# Reading a nanobody interface on an L7Ae-family protein

The starting design is a nanobody modelled against an L7Ae/L30e/S12e/Gadd45 family ribosomal protein from Lactobacillaceae, possibly just one domain of it.

Target: MNKQKIINFLGIATKASKIITGTELVGNAVAGGKAKLVLVSLDISERSLKDIVNKTDYYQVPMYQVLTDEEIMLATGKNRKLIAITDVGIAKKFKELIN

Starting design: QVQLVESGGGLVQAGGSLRLSCAVSGRTFSILIMGWFRQAPGKEREFVAGIIWVTGKTYVADSAKGRFTISRDNAKNSVYLQMDSLKPEDTALYYCAAMLNLDPGSRYNPEEYDYWGQGTQVTVSS

Predicted complex (target, then binder):
């Protein structure tokens, strides 16, 4: 796993408007099929983690915890705990970078 | 880092029961899935049971369904495999494993697990 490449690519996905952020919007994207992959901050609370895991598991959406709050801010310019990737190709690339 | 230590293996008669334990230490917050795998001599490592760390939802391989139960004790940071109605075919080295990410297509594949214990031997006699 190369963390800097993941950060850079998240920045690219953000500029391409292929992300959704925010707890309610990401949850809706997961339930509605728009979310192809979810990135979750390493700094998320246990309660919030349980909530998003319940949704991603139920709807069978891949989920990864690889970036801190600070790294997500660096990549996206936003102080967010949850990022949904909405593009299939971009999601596939994230899986390759993480694994 | 995450460290996994299995215990509870041993010799048991067919029809008997064993409870395996996996003590989890280190950075446990980032663990999403715990799994039990087993490997018999001459065979590949195979999935036995798994549990989603934060929710407690479980899933069990068909060969163990109805006989094996996975559980977690949050207070002890431990995962258990209760094995009932044991058969000689269950003889194997049993491994505890942790996956730091949730990918539904990956949870049954030992190659996708990030941390492994040393294994505990279960031997079931006729």
């Amino acid at each position: 796993m190369n963390k800097q490449k993941i950060i850079n690519f998240l920045g690219i996905a953000t500029k391409a408007s292929k992300i959704i952020t925010g707890t309610e919007l990401v949850g809706n994207a997961v339930a509605g099929g728009k979310a192809k992959l979810v990135l979750v901050s390493l700094d998320i609370s246990e309660r919030s983690l349980k909530d998003i895991v319940n949704k991603t598991d139920y709807y069978q959406v891949p989920m990864y915890q690889v970036l801190t709050d600070e790294e997500i801010m660096l990549a996206t310019g936003k102080n967010r705990k949850l990022i949904a990737i909405t593009d299939v190709g971009i999601a596939k690339k994230f899986k390759e970078l993480i694994n | 880092q995450v460290q996994l230590v299995e215990s509870g293996g041993g010799l048991v008669q067919a029809g008997g029961s064993l409870r395996l334990s996996c003590a989890v230490s280190g950075r446990t917050f980032s663990i999403l899935i715990m799994g039990w795998f087993r490997q018999a001599p001459g065979k590949e490592r195979e999935f036995v049971a798994g549990i989603i760390w934060v929710t407690g939802k479980t899933y069990v391989a068909d060969s163990a369904k109805g006989r094996f139960t996975i559980s977690r004790d949050n207070a002890k940071n431990s995962v258990y495999l209760q094995m009932d109605s044991l058969k000689p075919e269950d003889t194997a080295l049993y491994y505890c494993a942790a996956m730091l990410n949730l990918d539904p297509g990956s949870r049954y594949n030992p190659e996708e697990y990030d941390y492994w214990g040393q294994g505990t031997q279960v031997t079931v006699s006729s």

Numbering is sequential along each chain, with no antibody scheme. CDR2 lies against the target helix carrying L49, V53 and D57. CDR3 follows the target loop from Q60 to Y64, and CDR1 reaches target M63.

Every structure and every shift in binding here is computed, not measured. Each step changes two binder residues in the working design, the best so far.

## 1. L102→K and R107→Y

Binder L102 rests against target D57 and shares a backbone hydrogen bond with M63. Binder R107 forms a salt bridge to D57. Is this pair expected to enhance or reduce affinity?

Prediction: Expected to reduce it sharply. No reliable pose emerges, so contacts cannot explain the loss.

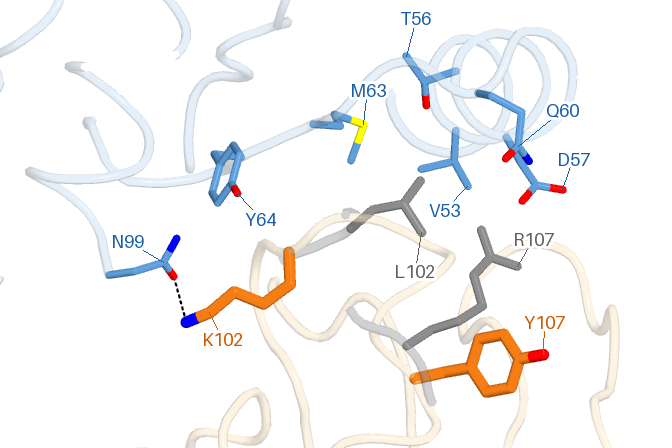
L102→K and R107→Y near target D57 and M63, with old side chains gray, new ones orange and target residues blue. Each close-up shows one of several predicted models, with close polar atoms joined by dashes; the text counts only contacts that most of the models share.

## 2. T55→E and L102→N

Binder T55 leans on target V53, and L102 on D57. If we introduce both changes, should we expect improvement?

Prediction: No, expect a decline. E55 moves to target N54, and N102 keeps only the backbone bond. Lost nonpolar packing is a plausible cause.

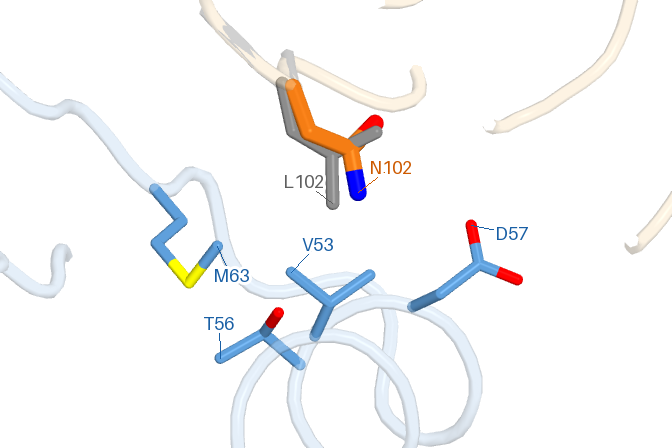
L102→N beside target D57 and M63.

## 3. V54→I and D103→S

Binder V54 nestles among target L49, K50 and V53. Binder D103 touches target P62, hydrogen-bonds to Y64 and pairs with K95. Do these changes make a better binder?

Prediction: No, a worse one. I54 trades L49 for E46, while short, uncharged S103 loses both polar links. Either could hurt.

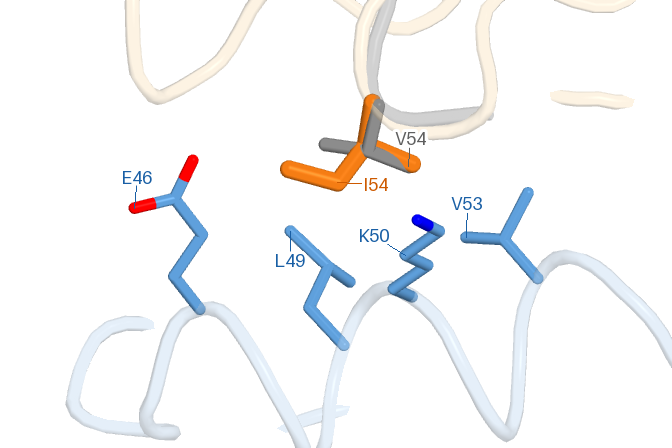
V54→I among target E46, L49, K50 and V53.

## 4. K57→H and L102→G

Binder K57 forms a salt bridge with target D57, which L102 also touches. Is this variant classed as affinity-enhancing, affinity-reducing or neutral?

Prediction: Affinity-reducing. H57 offers only a hydrogen bond, and G102 only its backbone bond. Binder P104 shifts toward D57 and D103 loses target K95, suggesting that CDR3 sits less securely.

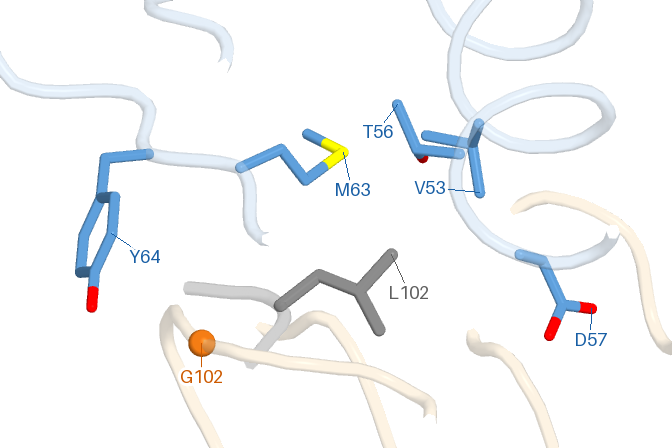
L102→G near target D57 and M63.

## 5. V54→L and T55→S

Binder V54 and T55 both contact target V53. Is it true that these conservative changes would leave binding unaffected?

Prediction: No, binding would drop. L54 keeps target L49 and K50, and S55 just brushes N54, but neither holds V53. Branching close to the backbone may suit this helix surface.

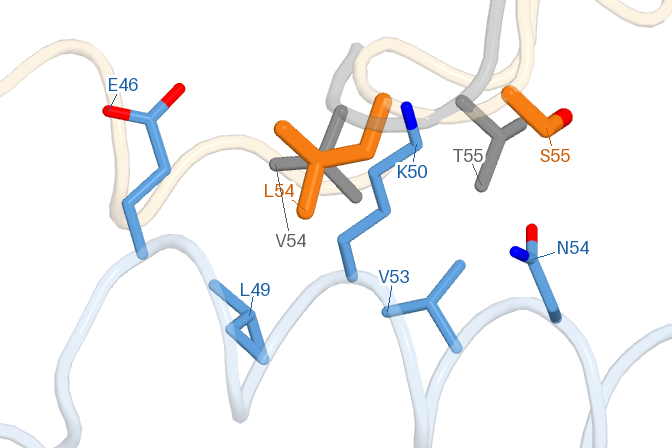
V54→L and T55→S along target L49, K50, V53 and N54.

## 6. I52→L and D103→A

Binder I52 lies against target D57, while D103 links to Y64 and K95. Should affinity rise or fall?

Prediction: It is expected to fall. L52 keeps D57 and adds V53, but A103 merely grazes P62. The missing carboxylate is the likelier cause, though it is not tested alone.

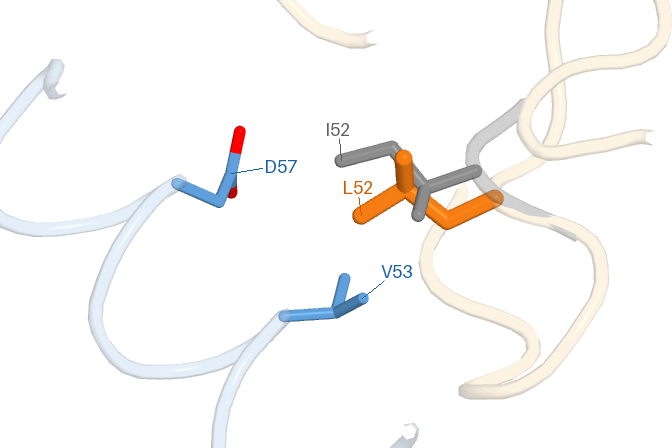
I52→L beside target V53 and D57.

## 7. F29→L and L32→N

Binder F29 skims target L42 and Q65, and L32 sits against M63. Should we expect these substitutions to improve the binder?

Prediction: No, expect a decline. L29 finds no lasting partner, and N32 only brushes target V53, M63 and Q65. A small amide probably suits this largely nonpolar patch poorly.

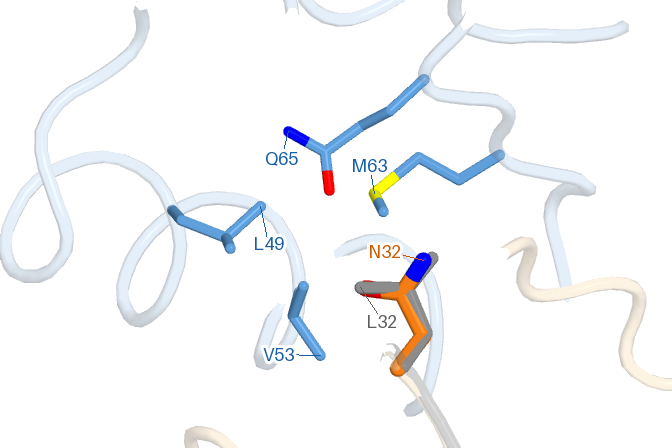
L32→N near target V53, M63 and Q65.

## 8. F29→A and I52→H

Binder F29 lightly touches target L42 and Q65, and I52 meets D57. Does this pair make the binder better?

Prediction: No, much worse. The complex cannot be modelled with confidence, leaving the cause unclear.

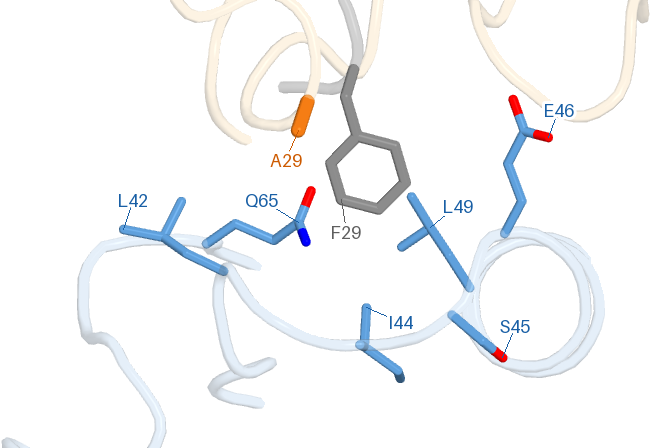
F29→A near target L42, E46, L49 and Q65.

## 9. R27→Y and T55→G

Binder R27 has no consistent partner, and T55 contacts target V53. Is the variant enhancing, reducing or neutral?

Prediction: Affinity-reducing. Y27 grazes target L42 and G55 grazes K50, apparently too little to replace threonine's packing.

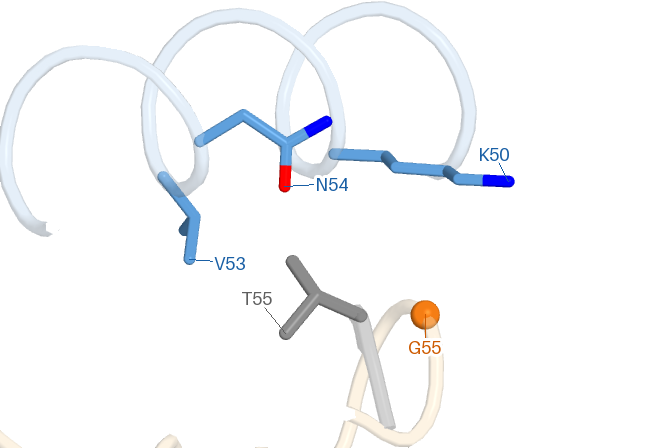
T55→G beside target K50, V53 and N54.

## 10. F29→L and L100→Q

Binder F29 skims target L42 and Q65, while L100 makes no regular contact. Would binding be unaffected?

Prediction: No, binding would rise. L29 brushes target Q65, and Q100 brushes Y64 and Q65. Such light contacts explain little, although glutamine may suit this polar edge. Both changes enter the working design.

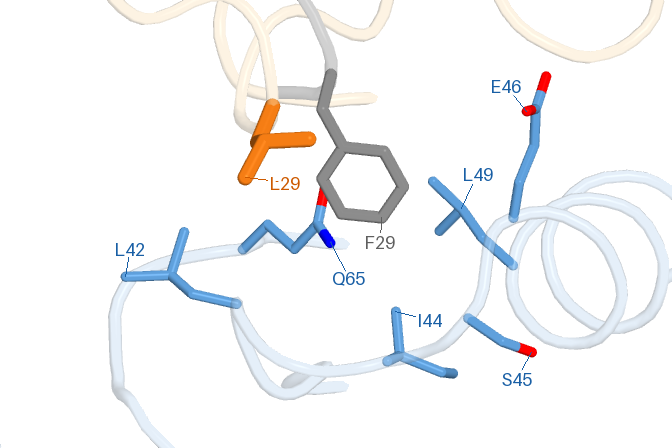
F29→L near target E46, L49 and Q65.

## 11. I52→R and K57→R

Binder I52 and K57 both meet target D57, the lysine through a salt bridge. Are two arginines expected to enhance or reduce affinity?

Prediction: Expected to reduce it greatly. No dependable pose is found. Crowding around one aspartate is possible, but no contacts confirm it.

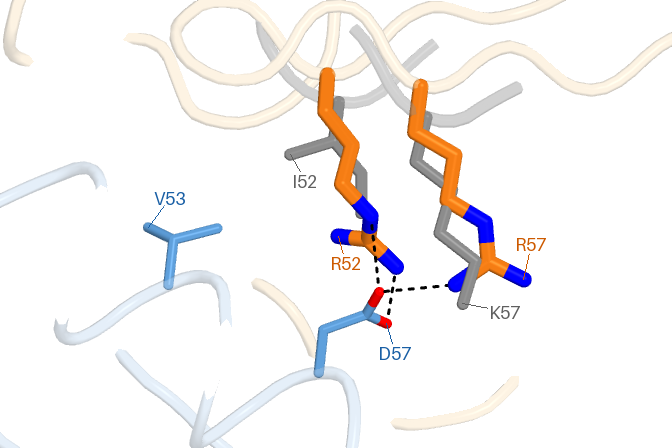
I52→R and K57→R near target V53 and D57.

## 12. L32→Y and E112→R

Binder L32 now contacts target L49 and M63, and E112 grazes N99. With these replacements, should we expect improvement?

Prediction: Yes, improvement is expected. Y32 lies against target D57 and hydrogen-bonds to it, while R112 has no stable partner. Binder L102 gains target T56 and Q60, although binder K57 loses its salt bridge and D103 its hold on P62 and Y64. Tyrosine's reach may account for the gain. Both changes are kept.

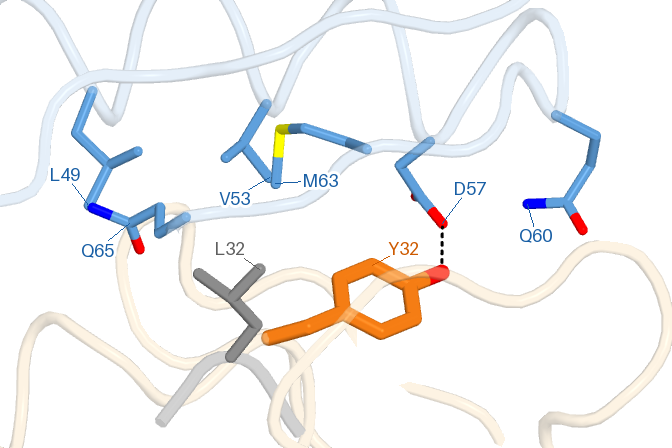
L32→Y among target V53, D57 and M63.

## 13. L29→T and L102→Q

In the working design, binder L29 meets target E46 and L49, and L102 fits among T56, D57, Q60 and M63. Does this pair make a better binder?

Prediction: No, a far worse one. T29 keeps only glancing contacts. Q102 adds hydrogen bonds to target T56 and the V61 backbone, but these may not repay burying an amide and giving up two leucines.

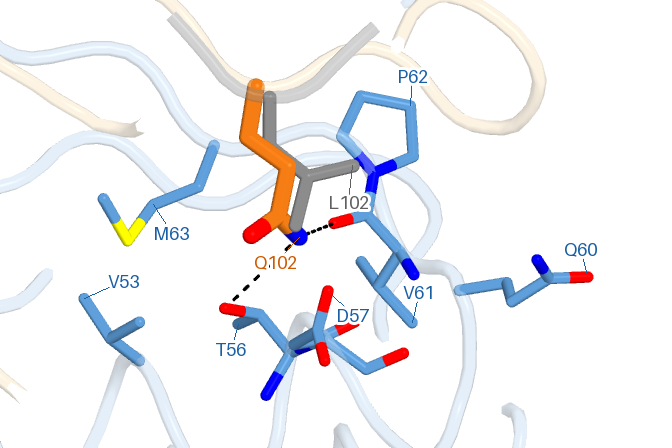
L102→Q beside target T56, V61 and M63.

## 14. D103→E and R107→I

Binder D103 currently lacks a steady partner, and R107 pairs with target D57. How should this variant's affinity be classified?

Prediction: Strongly reduced. E103 hydrogen-bonds to target Y64 and N99, but I107 contacts nothing consistently. Binder Y32 loses D57 and L29 loses E46, so a loosened CDR1 may contribute.

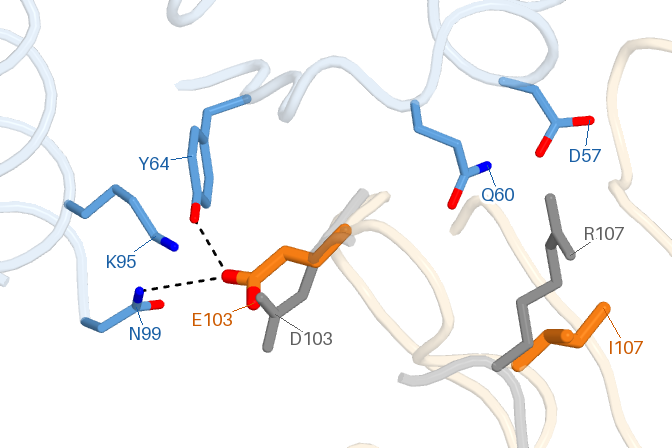
D103→E and R107→I near target D57, Y64 and N99.

## 15. L29→F and V54→F

Binder L29 touches target E46 and L49, and V54 touches L49, K50 and V53. Would these phenylalanines leave binding unchanged?

Prediction: No, binding would drop steeply. The pose shifts: F29 comes off the target, F54 loses V53, and binder Y32 loses D57. The rings seem too bulky here.

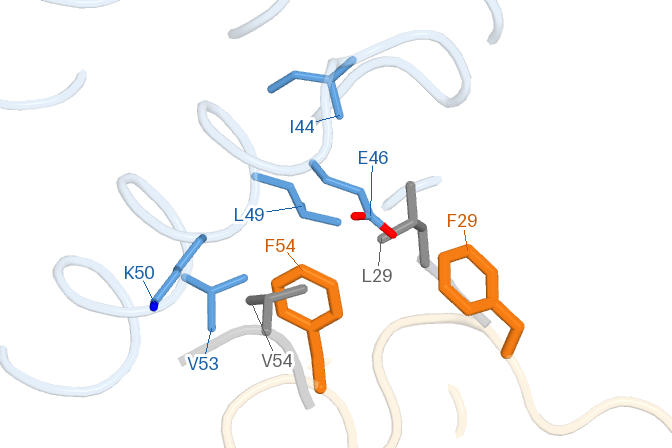
V54→F and L29→F along target E46, L49, K50 and V53.

## 16. V54→L and N101→L

Binder V54 contacts target L49, K50 and V53. Binder N101 lies against target Y64 and hydrogen-bonds to the Q65 backbone. Is this pair expected to be enhancing or reducing?

Prediction: Expected to be strongly reducing. L54 gains E46 but again misses V53. L101 keeps Y64, but its side chain cannot hydrogen-bond. Both losses probably matter.

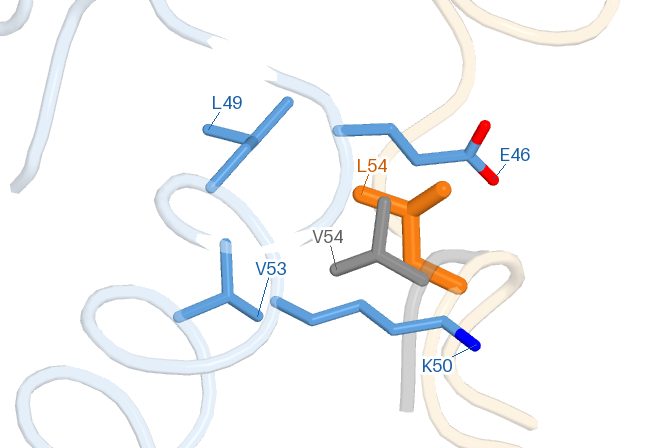
V54→L among target E46, L49, K50 and V53.

## 17. L102→F and R107→L

Binder L102 fits among target T56, D57, Q60 and M63, and R107 pairs with D57. If both are replaced, should the binder improve?

Prediction: Yes, improvement is expected. F102 lies against target Q60 and V61 and keeps the M63 backbone bond. Binder Y32 now touches target V53 and hydrogen-bonds to T56 and the D57 backbone. L107 has no regular contact, so better packing may outweigh the lost salt bridge. Both changes are carried forward.

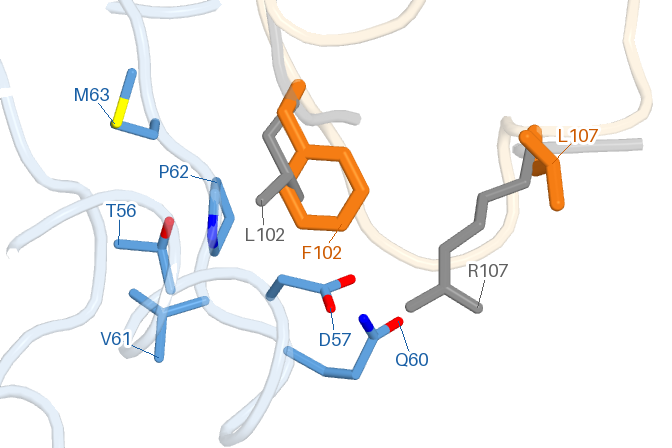
L102→F and R107→L near target D57, Q60, V61 and M63.

## 18. R27→F and R112→P

Binder R27 now hydrogen-bonds to the backbone of target L42, and R112 brushes Y64 and N99. Do these changes make a better binder?

Prediction: No, a much worse one. Neither new residue holds the target, and binder L29 loses E46 and L49. Arginine may have anchored CDR1, and proline may distort CDR3.

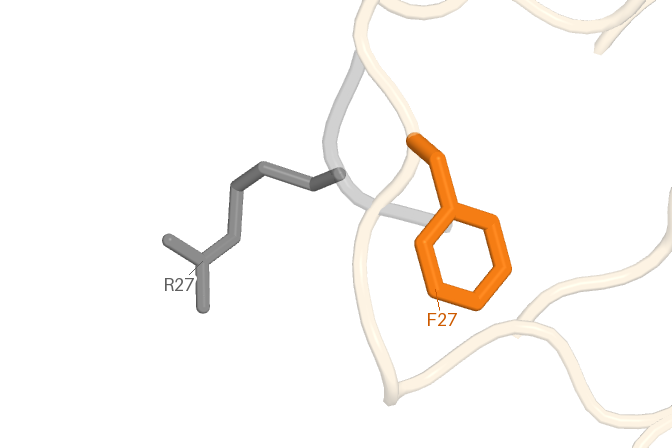
R27→F, with the old binder overlaid on the new pose and no target residue near enough to draw.

## What this target wants

The best design comes from step 17 and carries F29→L, L32→Y, L100→Q, L102→F, R107→L and E112→R. It is predicted to bind far better than the start, with a confidently modelled interface.

Final design: QVQLVESGGGLVQAGGSLRLSCAVSGRTLSIYIMGWFRQAPGKEREFVAGIIWVTGKTYVADSAKGRFTISRDNAKNSVYLQMDSLKPEDTALYYCAAMQNFDPGSLYNPERYDYWGQGTQVTVSS

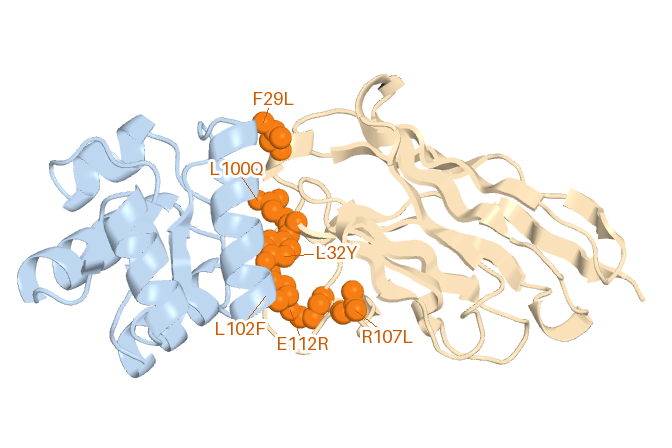
The final complex, with the target pale blue, the binder pale orange and changed side chains as orange spheres.

Because changes come in pairs, single-position preferences are inferences. Along the target helix, the predictions favor binder L29 against E46 and L49, and compact, branched V54 and T55 against V53. Target D57 is met by binder I52, K57 and Y59, while Y32 combines nonpolar packing with hydrogen bonds to target T56 and the D57 backbone. Binder R27 holds the target's L42 backbone.

Along the target loop, they favor a large hydrophobic residue at binder 102, its backbone bonded to M63, with P104 covering Q60 to P62. Binder Q100 and N101 supply amides near the target's Q65 backbone, and D103 a short acid for Y64 and K95.

The predictions disfavor enlarging binder 54, shrinking 55, replacing I52 or D103, and putting polar residues or glycine at 102. Extra hydrogen bonds appear to be a poor trade for snug packing.